Mutating a nanobody against a putative lysozyme

The target is a putative lysozyme, or possibly one domain of it. The site is a mostly helical surface, with a loop and a strand at its edge.

Target sequence: MSKYLISIEDSIKDILSTPIGSRVMLPQYGSRLFELIDRRVNDEFRADLSYFVIEAVQRWEKRVQIDEVKLISLRDHKLSFKILLTNGKEIGVEI

Starting nanobody: QVQLQESGGGLVQAGGSLRLSCAASGNTFSILAMGWYRQAPGKEREFVAAIFLNRLTLYADSVKGRFTISRDNAKNTVYLQMNSLKPEDTAVYYCASNAGDYWGQGTQVTVSS

Predicted structure:
């Protein structure tokens, strides 16, 4: 029942902020976004950002589809981006 | 395990066009994205274009408006249509999947002036 109370936005933020392997009882849960923190921001970085976000959300949050991922910034090892969902909603995320 | 096979490279005059293909085989159900990278002699590999199952396409700024990526899901094949080619597009083009988890062997593209 608690699964039906979590918002889509909170679910996405939990998935994306959880490093894969960090949950003992469900080690495949989460994302690979921490691999990006020390990388130079270029076109390859933007492509990998989109892939890691889509991979993780598609695996763990089935209620939505992602249309686009837009980088906002990578400063002081904080990665900030927006996710555009196919229903028109945007979700801002900072890792 | 996924295998990627590129084709369609060759020699072309500046201003010309070329179409690259990348066929995927093996465990293709694990592929969420396919794309192209290129590397010229003495330079770092650079991202060119990617296409996702959800229809999202991404392009490097240097190729926007000239290159078009597409896919045929029934054939597990991705295409790169390269128009208005320039000598600086000369490179080995590599197909890759899922942020570089799998790579093809590369196909040479040479653009003469």
């Amino acid at each position: 029942m608690s699964k039906y109370l979590i918002s889509i936005e909170d679910s996405i933020k939990d998935i994306l902020s959880t490093p894969i392997g960090s949950r003992v009882m469900l080690p495949q849960y989460g994302s690979r976004l921490f691999e990006l923190i020390d990388r130079r921001v270029n076109d390859e970085f933007r492509a990998d950002l989109s892939y890691f976000v889509i991979e993780a959300v598609q695996r763990w949050e089935k209620r939505v589809q992602i249309d686009e991922v837009k980088l906002i910034s990578l400063r002081d090892h904080k990665l900030s981006f927006k996710i555009l969902l196919t229903n028109g909603k945007e979700i801002g995320v900072e890792i | 395990q996924v295998q990627l096979q590129e084709s369609g490279g060759g020699l072309v005059q500046a201003g010309g066009s070329l179409r690259l293909s990348c066929a995927a085989s093996g465990n293709t159900f694990s592929i969420l994205a396919m794309g192209w990278y290129r590397q010229a002699p003495g330079k770092e590999r650079e991202f060119v274009a990617a296409i996702f199952l959800n229809r999202l396409t991404l392009y490097a700024d240097s190729v926007k408006g000239r290159f078009t990526i597409s896919r045929d899901n029934a054939k597990n094949t991705v295409y790169l249509q390269m128009n208005s080619l320039k000598p600086e597009d000369t490179a080995v083009y590599y197909c890759a999947s899922n942020a570089g988890d799998y790579w093809g062997q590369g196909t040479q593209v040479t653009v003469s002036s």

All structures are predicted, and every effect on binding is a judgment from a model's assessment of the interface, not a measurement. Numbering is sequential along each chain, with no antibody scheme, and mutations are always in the binder.

At the start, binder L32, F52, N98 and A99 surround target Y51. Binder N54 hydrogen bonds to the backbone of target I66, while framework F47 rests against target D43, E44 and A47.

Step 1, N54M+L58Y in CDR2, leaves computed binding about level. Methionine trades the backbone hydrogen bond for packing against target I54. Leucine 58 touches target A47, whereas tyrosine also reaches target R46 and hydrogen bonds to S50. One framework salt bridge replaces another, so gains and losses may cancel. The starting design stays.

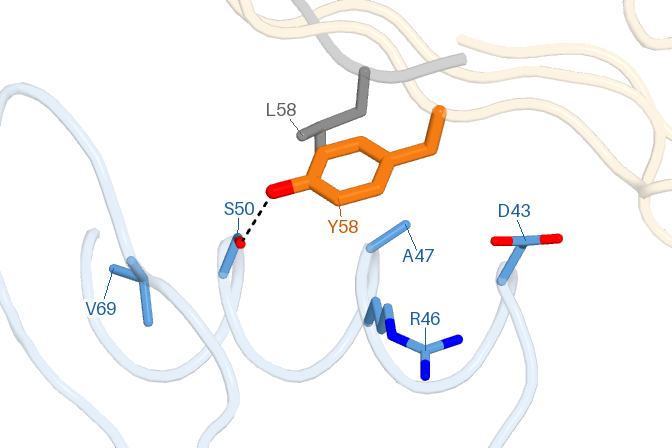
L58Y with target D43, R46, A47, S50 and V69; close-ups show the old side chain in gray, the new in orange and target residues in blue. Each close-up shows one of several predicted models, with close polar atoms joined by dashes; only those that persist from model to model count as bonds in the text.

Step 2, L32N+L56W, is strongly disfavored by the calculation. Beforehand, L32 in CDR1 lies against target Y51 and E55, and L56 in CDR2 grazes target S50, I54, D67 and E68. The mutant cannot be placed reliably, so its contacts offer no explanation.

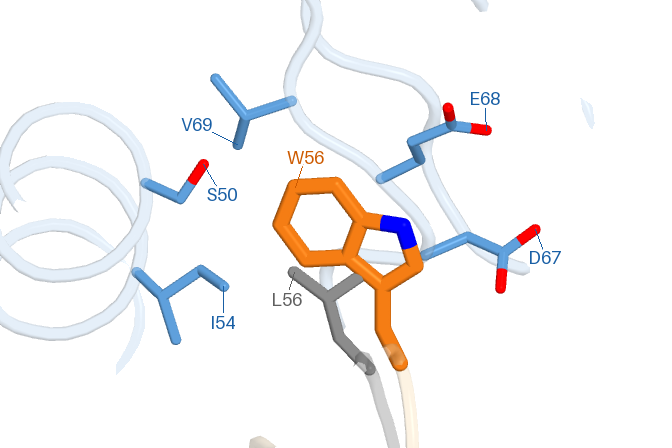
L56W with target S50, I54, D67, E68 and V69.

In step 3, R55A+L58A in CDR2, computed binding drops sharply. Binder R55 has no stable partner to lose, while L58 covers target A47. Shortening the leucine may remove useful packing, but there is no dependable structure to check.

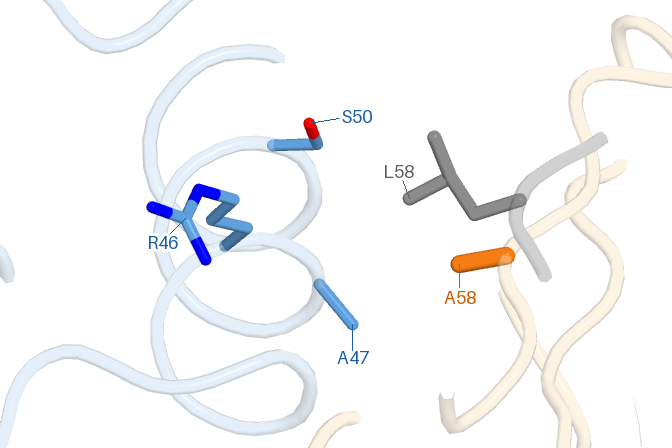
L58A with target R46, A47 and S50.

Step 4, S30R+N54G, underperforms badly in silico. Position 30 in CDR1 makes no lasting contact as either residue. Glycine 54 gives up the hydrogen bond to target I66 and supplies nothing in return, which is the likelier cause.

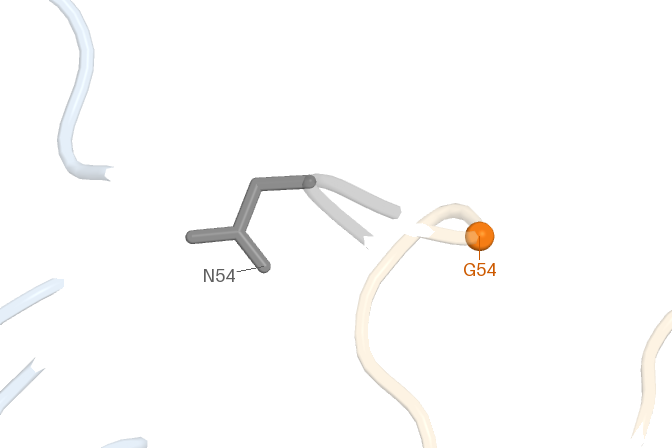
N54G, with the old binder laid onto the new pose.

With step 5, N98V+A99M in CDR3, the modelled interface improves. Valine loses asparagine's hydrogen bond to target Y51 but still packs there. Methionine keeps alanine's contacts with target Y51 and F52 and extends to D48. Binder A33 also meets target Y51, and the added packing seems to outweigh a lost salt bridge from binder D101 to target R32. Both mutations carry forward.

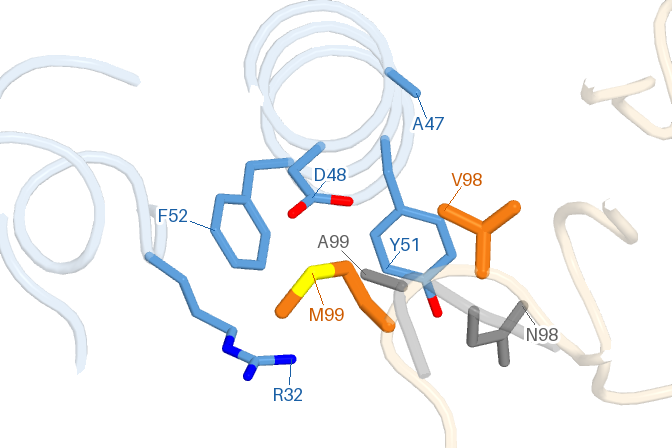
N98V+A99M with target R32, A47, D48, Y51 and F52.

Step 6 is L32V+L53N, and computed binding goes up. The smaller valine keeps leucine's contacts with target Y51, I54 and E55. In CDR2, asparagine replaces a leucine that has no regular partner and hydrogen bonds to target Q58. Two amides pair readily, which may account for the gain, though neither mutation is tested alone. This becomes the best design so far.

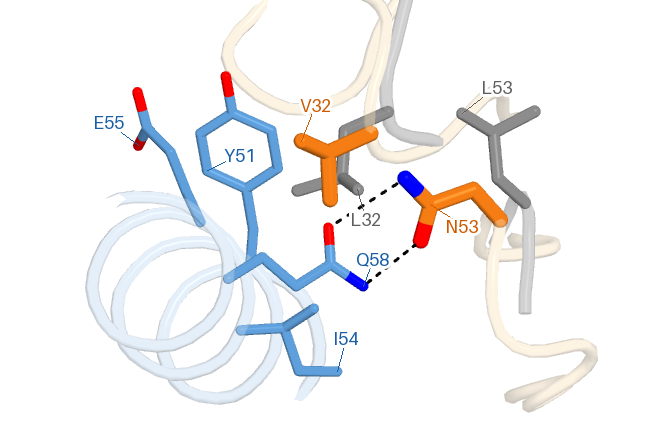
L32V+L53N with target Y51, I54, E55 and Q58.

In step 7, V32S+N53F, the modelled interface deteriorates severely. Serine only brushes target Y51, where valine packs against three residues, and phenylalanine cannot form the hydrogen bond to target Q58. Either loss could be responsible.

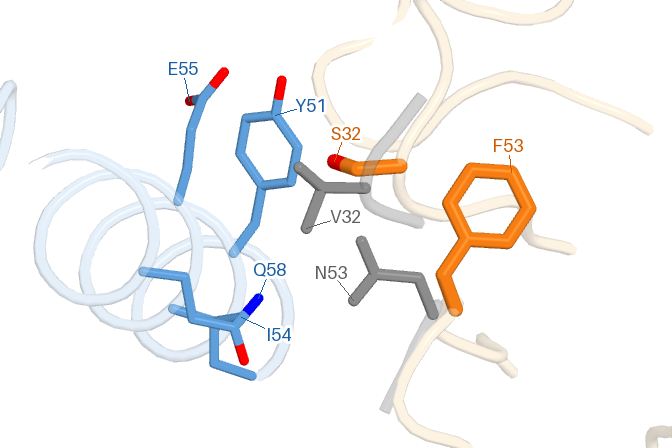
V32S+N53F with target Y51, I54, E55 and Q58.

Step 8, V32T+F52L, is heavily disfavored by the calculation. Leucine in CDR2 meets target S50, Y51 and I54 as phenylalanine does, but without a broad aromatic face. Threonine is about valine's size, yet only skims target Y51. Swapping a methyl for a hydroxyl may spoil that packing, and the missing ring may also matter.

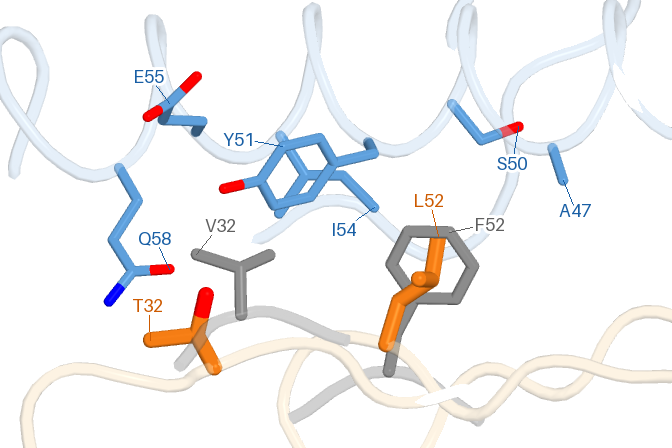
V32T+F52L with target A47, S50, Y51, I54, E55 and Q58.

Step 9, V32Q+M99A, makes little difference to computed binding. Of valine's partners, glutamine keeps only target Y51, and the hydrogen bond from binder N53 disappears. Alanine loses target D48, but its backbone hydrogen bonds to target R32, and binder E44 gains a salt bridge to target R40. These polar contacts may compensate. Neither mutation is kept.

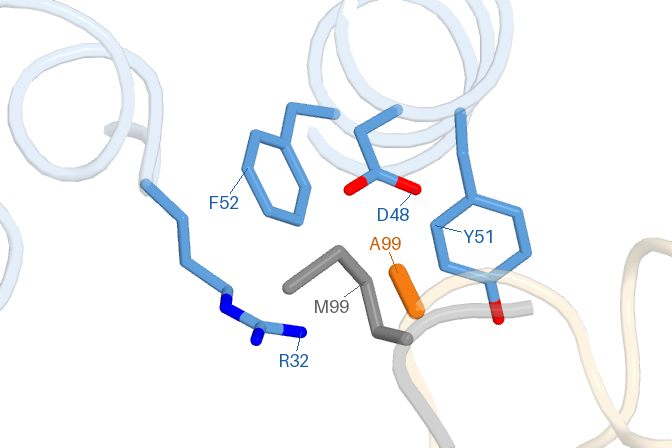
M99A with target R32, D48, Y51 and F52.

With step 10, N54Y+V98Y, computed binding falls steeply. Bulky rings replace the asparagine bonded to target I66 and the valine against target Y51. Crowding is plausible, but the prediction settles on no trustworthy arrangement.

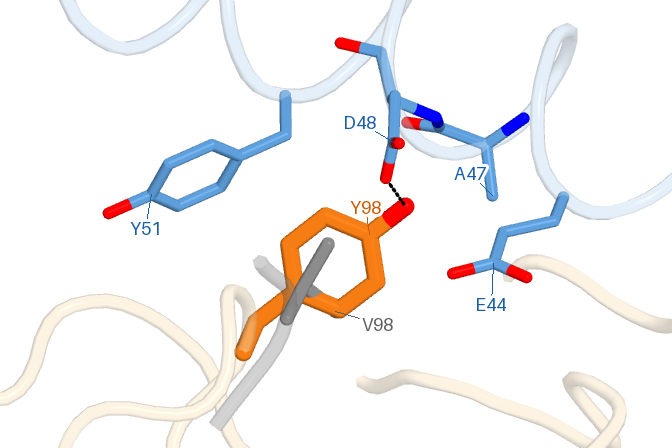
V98Y with target E44, A47, D48 and Y51.

Step 11, L58F+Y59T in CDR2, underperforms in silico. Phenylalanine spreads beyond target A47 to R46 and S50, while position 59 hardly reaches target D43 either way. Elsewhere, binder V32, N53 and A60 lose target E55, Q58 and D43, respectively. The larger ring may be nudging the binder off its other contacts.

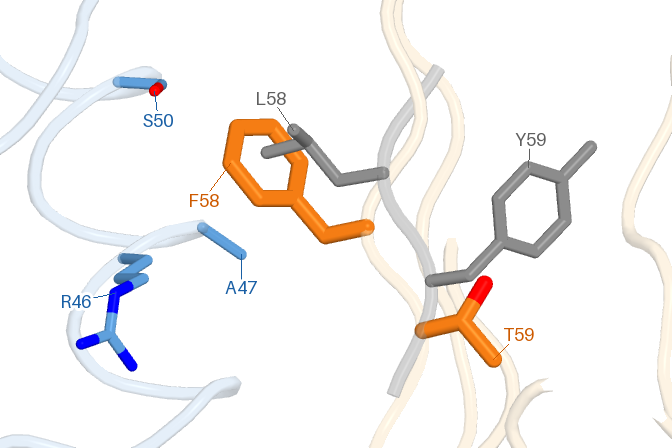
L58F+Y59T with target R46, A47 and S50.

Step 12, F52Y+V98N, is favored by the calculation. Tyrosine preserves the ring's packing against target S50, Y51 and I54 and adds a hydrogen bond to the backbone of target A47. The restored N98 packs against target Y51 as valine does, and binder M99 shifts from target F52 to A47. The new hydrogen bond is a plausible cause, though it is not isolated. Both mutations join the best design so far.

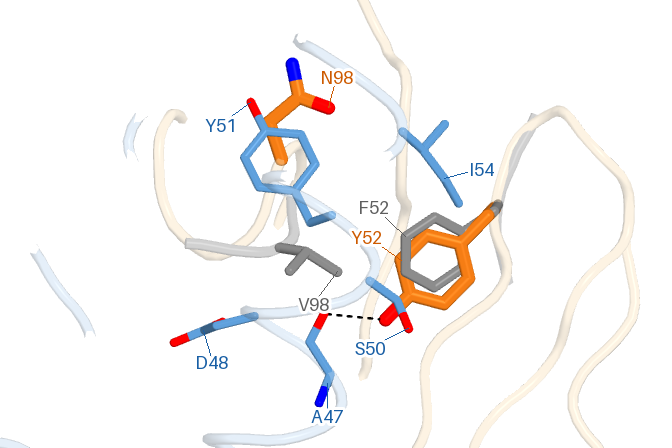
F52Y+V98N with target A47, D48, S50, Y51 and I54.

Step 13, Y52A+L58F, sends computed binding far down. Alanine removes both the ring and the hydroxyl, while phenylalanine adds bulk where leucine meets target A47. With no reliable model of the complex, their effects cannot be separated.

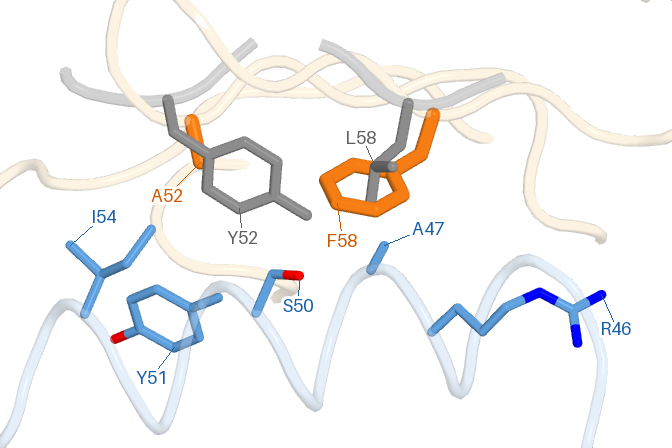
Y52A+L58F with target R46, A47, S50, Y51 and I54.

In step 14, L56F+L58F, the modelled interface deteriorates greatly. Position 56 moves from target E68 to I54, I66 and D67, and position 58 adds target S50 and I54. However, binder N54 loses its hydrogen bond and V32 loses target E55. The rings appear to displace contacts worth more than those they add.

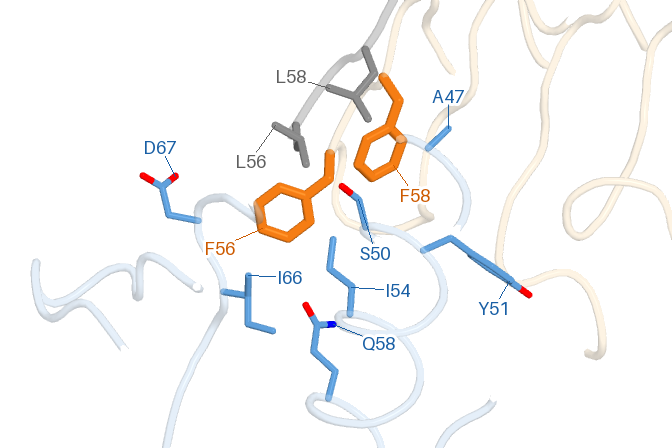
L56F+L58F with target A47, S50, I54, I66 and D67.

Step 15, V32L+N54D, underperforms by a wide margin in silico. Leucine keeps valine's contacts with target Y51 and E55, which points toward position 54, where the bond to target I66 is lost. Aspartate lacks asparagine's hydrogen bond donor and brings negative charge near target D67 and E68. A new salt bridge from binder R55 to target D67 does not rescue it.

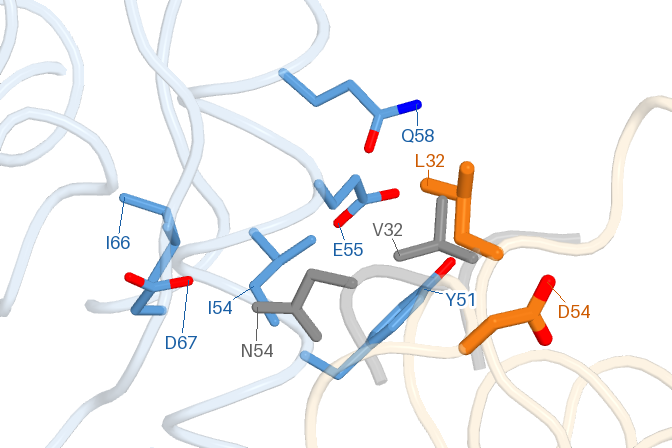
V32L+N54D with target Y51, I54, E55, Q58, I66 and D67.

Step 16, Y52F+N54G, is strongly disfavored by the calculation. Phenylalanine retains the ring's packing, but the hydrogen bonds to the backbone of target A47 and I66 both vanish, and binder V32 loses target E55. This suggests that the ring alone is not enough to anchor CDR2.

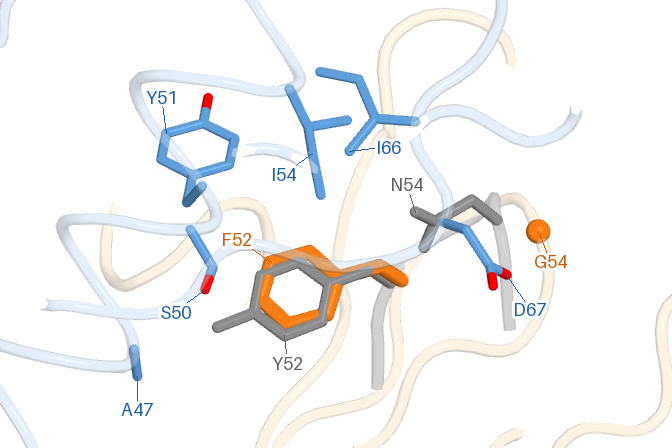
Y52F+N54G with target A47, S50, Y51, I54, I66 and D67.

The overall best is the design from step 12, which far outperforms the start in silico and has a confidently predicted interface. Because position 98 reverts, its net change is L32V+F52Y+L53N+A99M.

Final nanobody: QVQLQESGGGLVQAGGSLRLSCAASGNTFSIVAMGWYRQAPGKEREFVAAIYNNRLTLYADSVKGRFTISRDNAKNTVYLQMNSLKPEDTAVYYCASNMGDYWGQGTQVTVSS

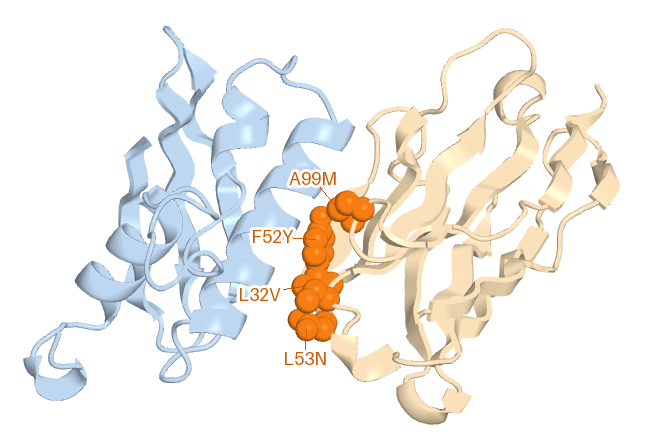
The final complex, with the target in pale blue, the binder in pale orange and side chains that differ from the start as orange spheres.

The predictions favor a binder that packs around target Y51, using a compact hydrophobic residue at 32, an aromatic ring at 52, a modest side chain such as asparagine or valine at 98, and methionine at 99. Around that patch they favor neutral hydrogen bonding groups: binder Y52 to the backbone of target A47, N53 to target Q58, and N54 to the backbone of target I66. Leucines at 56 and 58 and framework F47 fill out the surface.

They disfavor designs with short polar residues at 32, no ring at 52, glycine, aspartate or tyrosine at 54, aromatics at 56, or alanine or phenylalanine at 58. Mutations always come in pairs here, so these preferences are inferences. The tolerated N54M+L58Y suggests that a hydrogen bond can be traded away, provided the replacement contacts suit the site.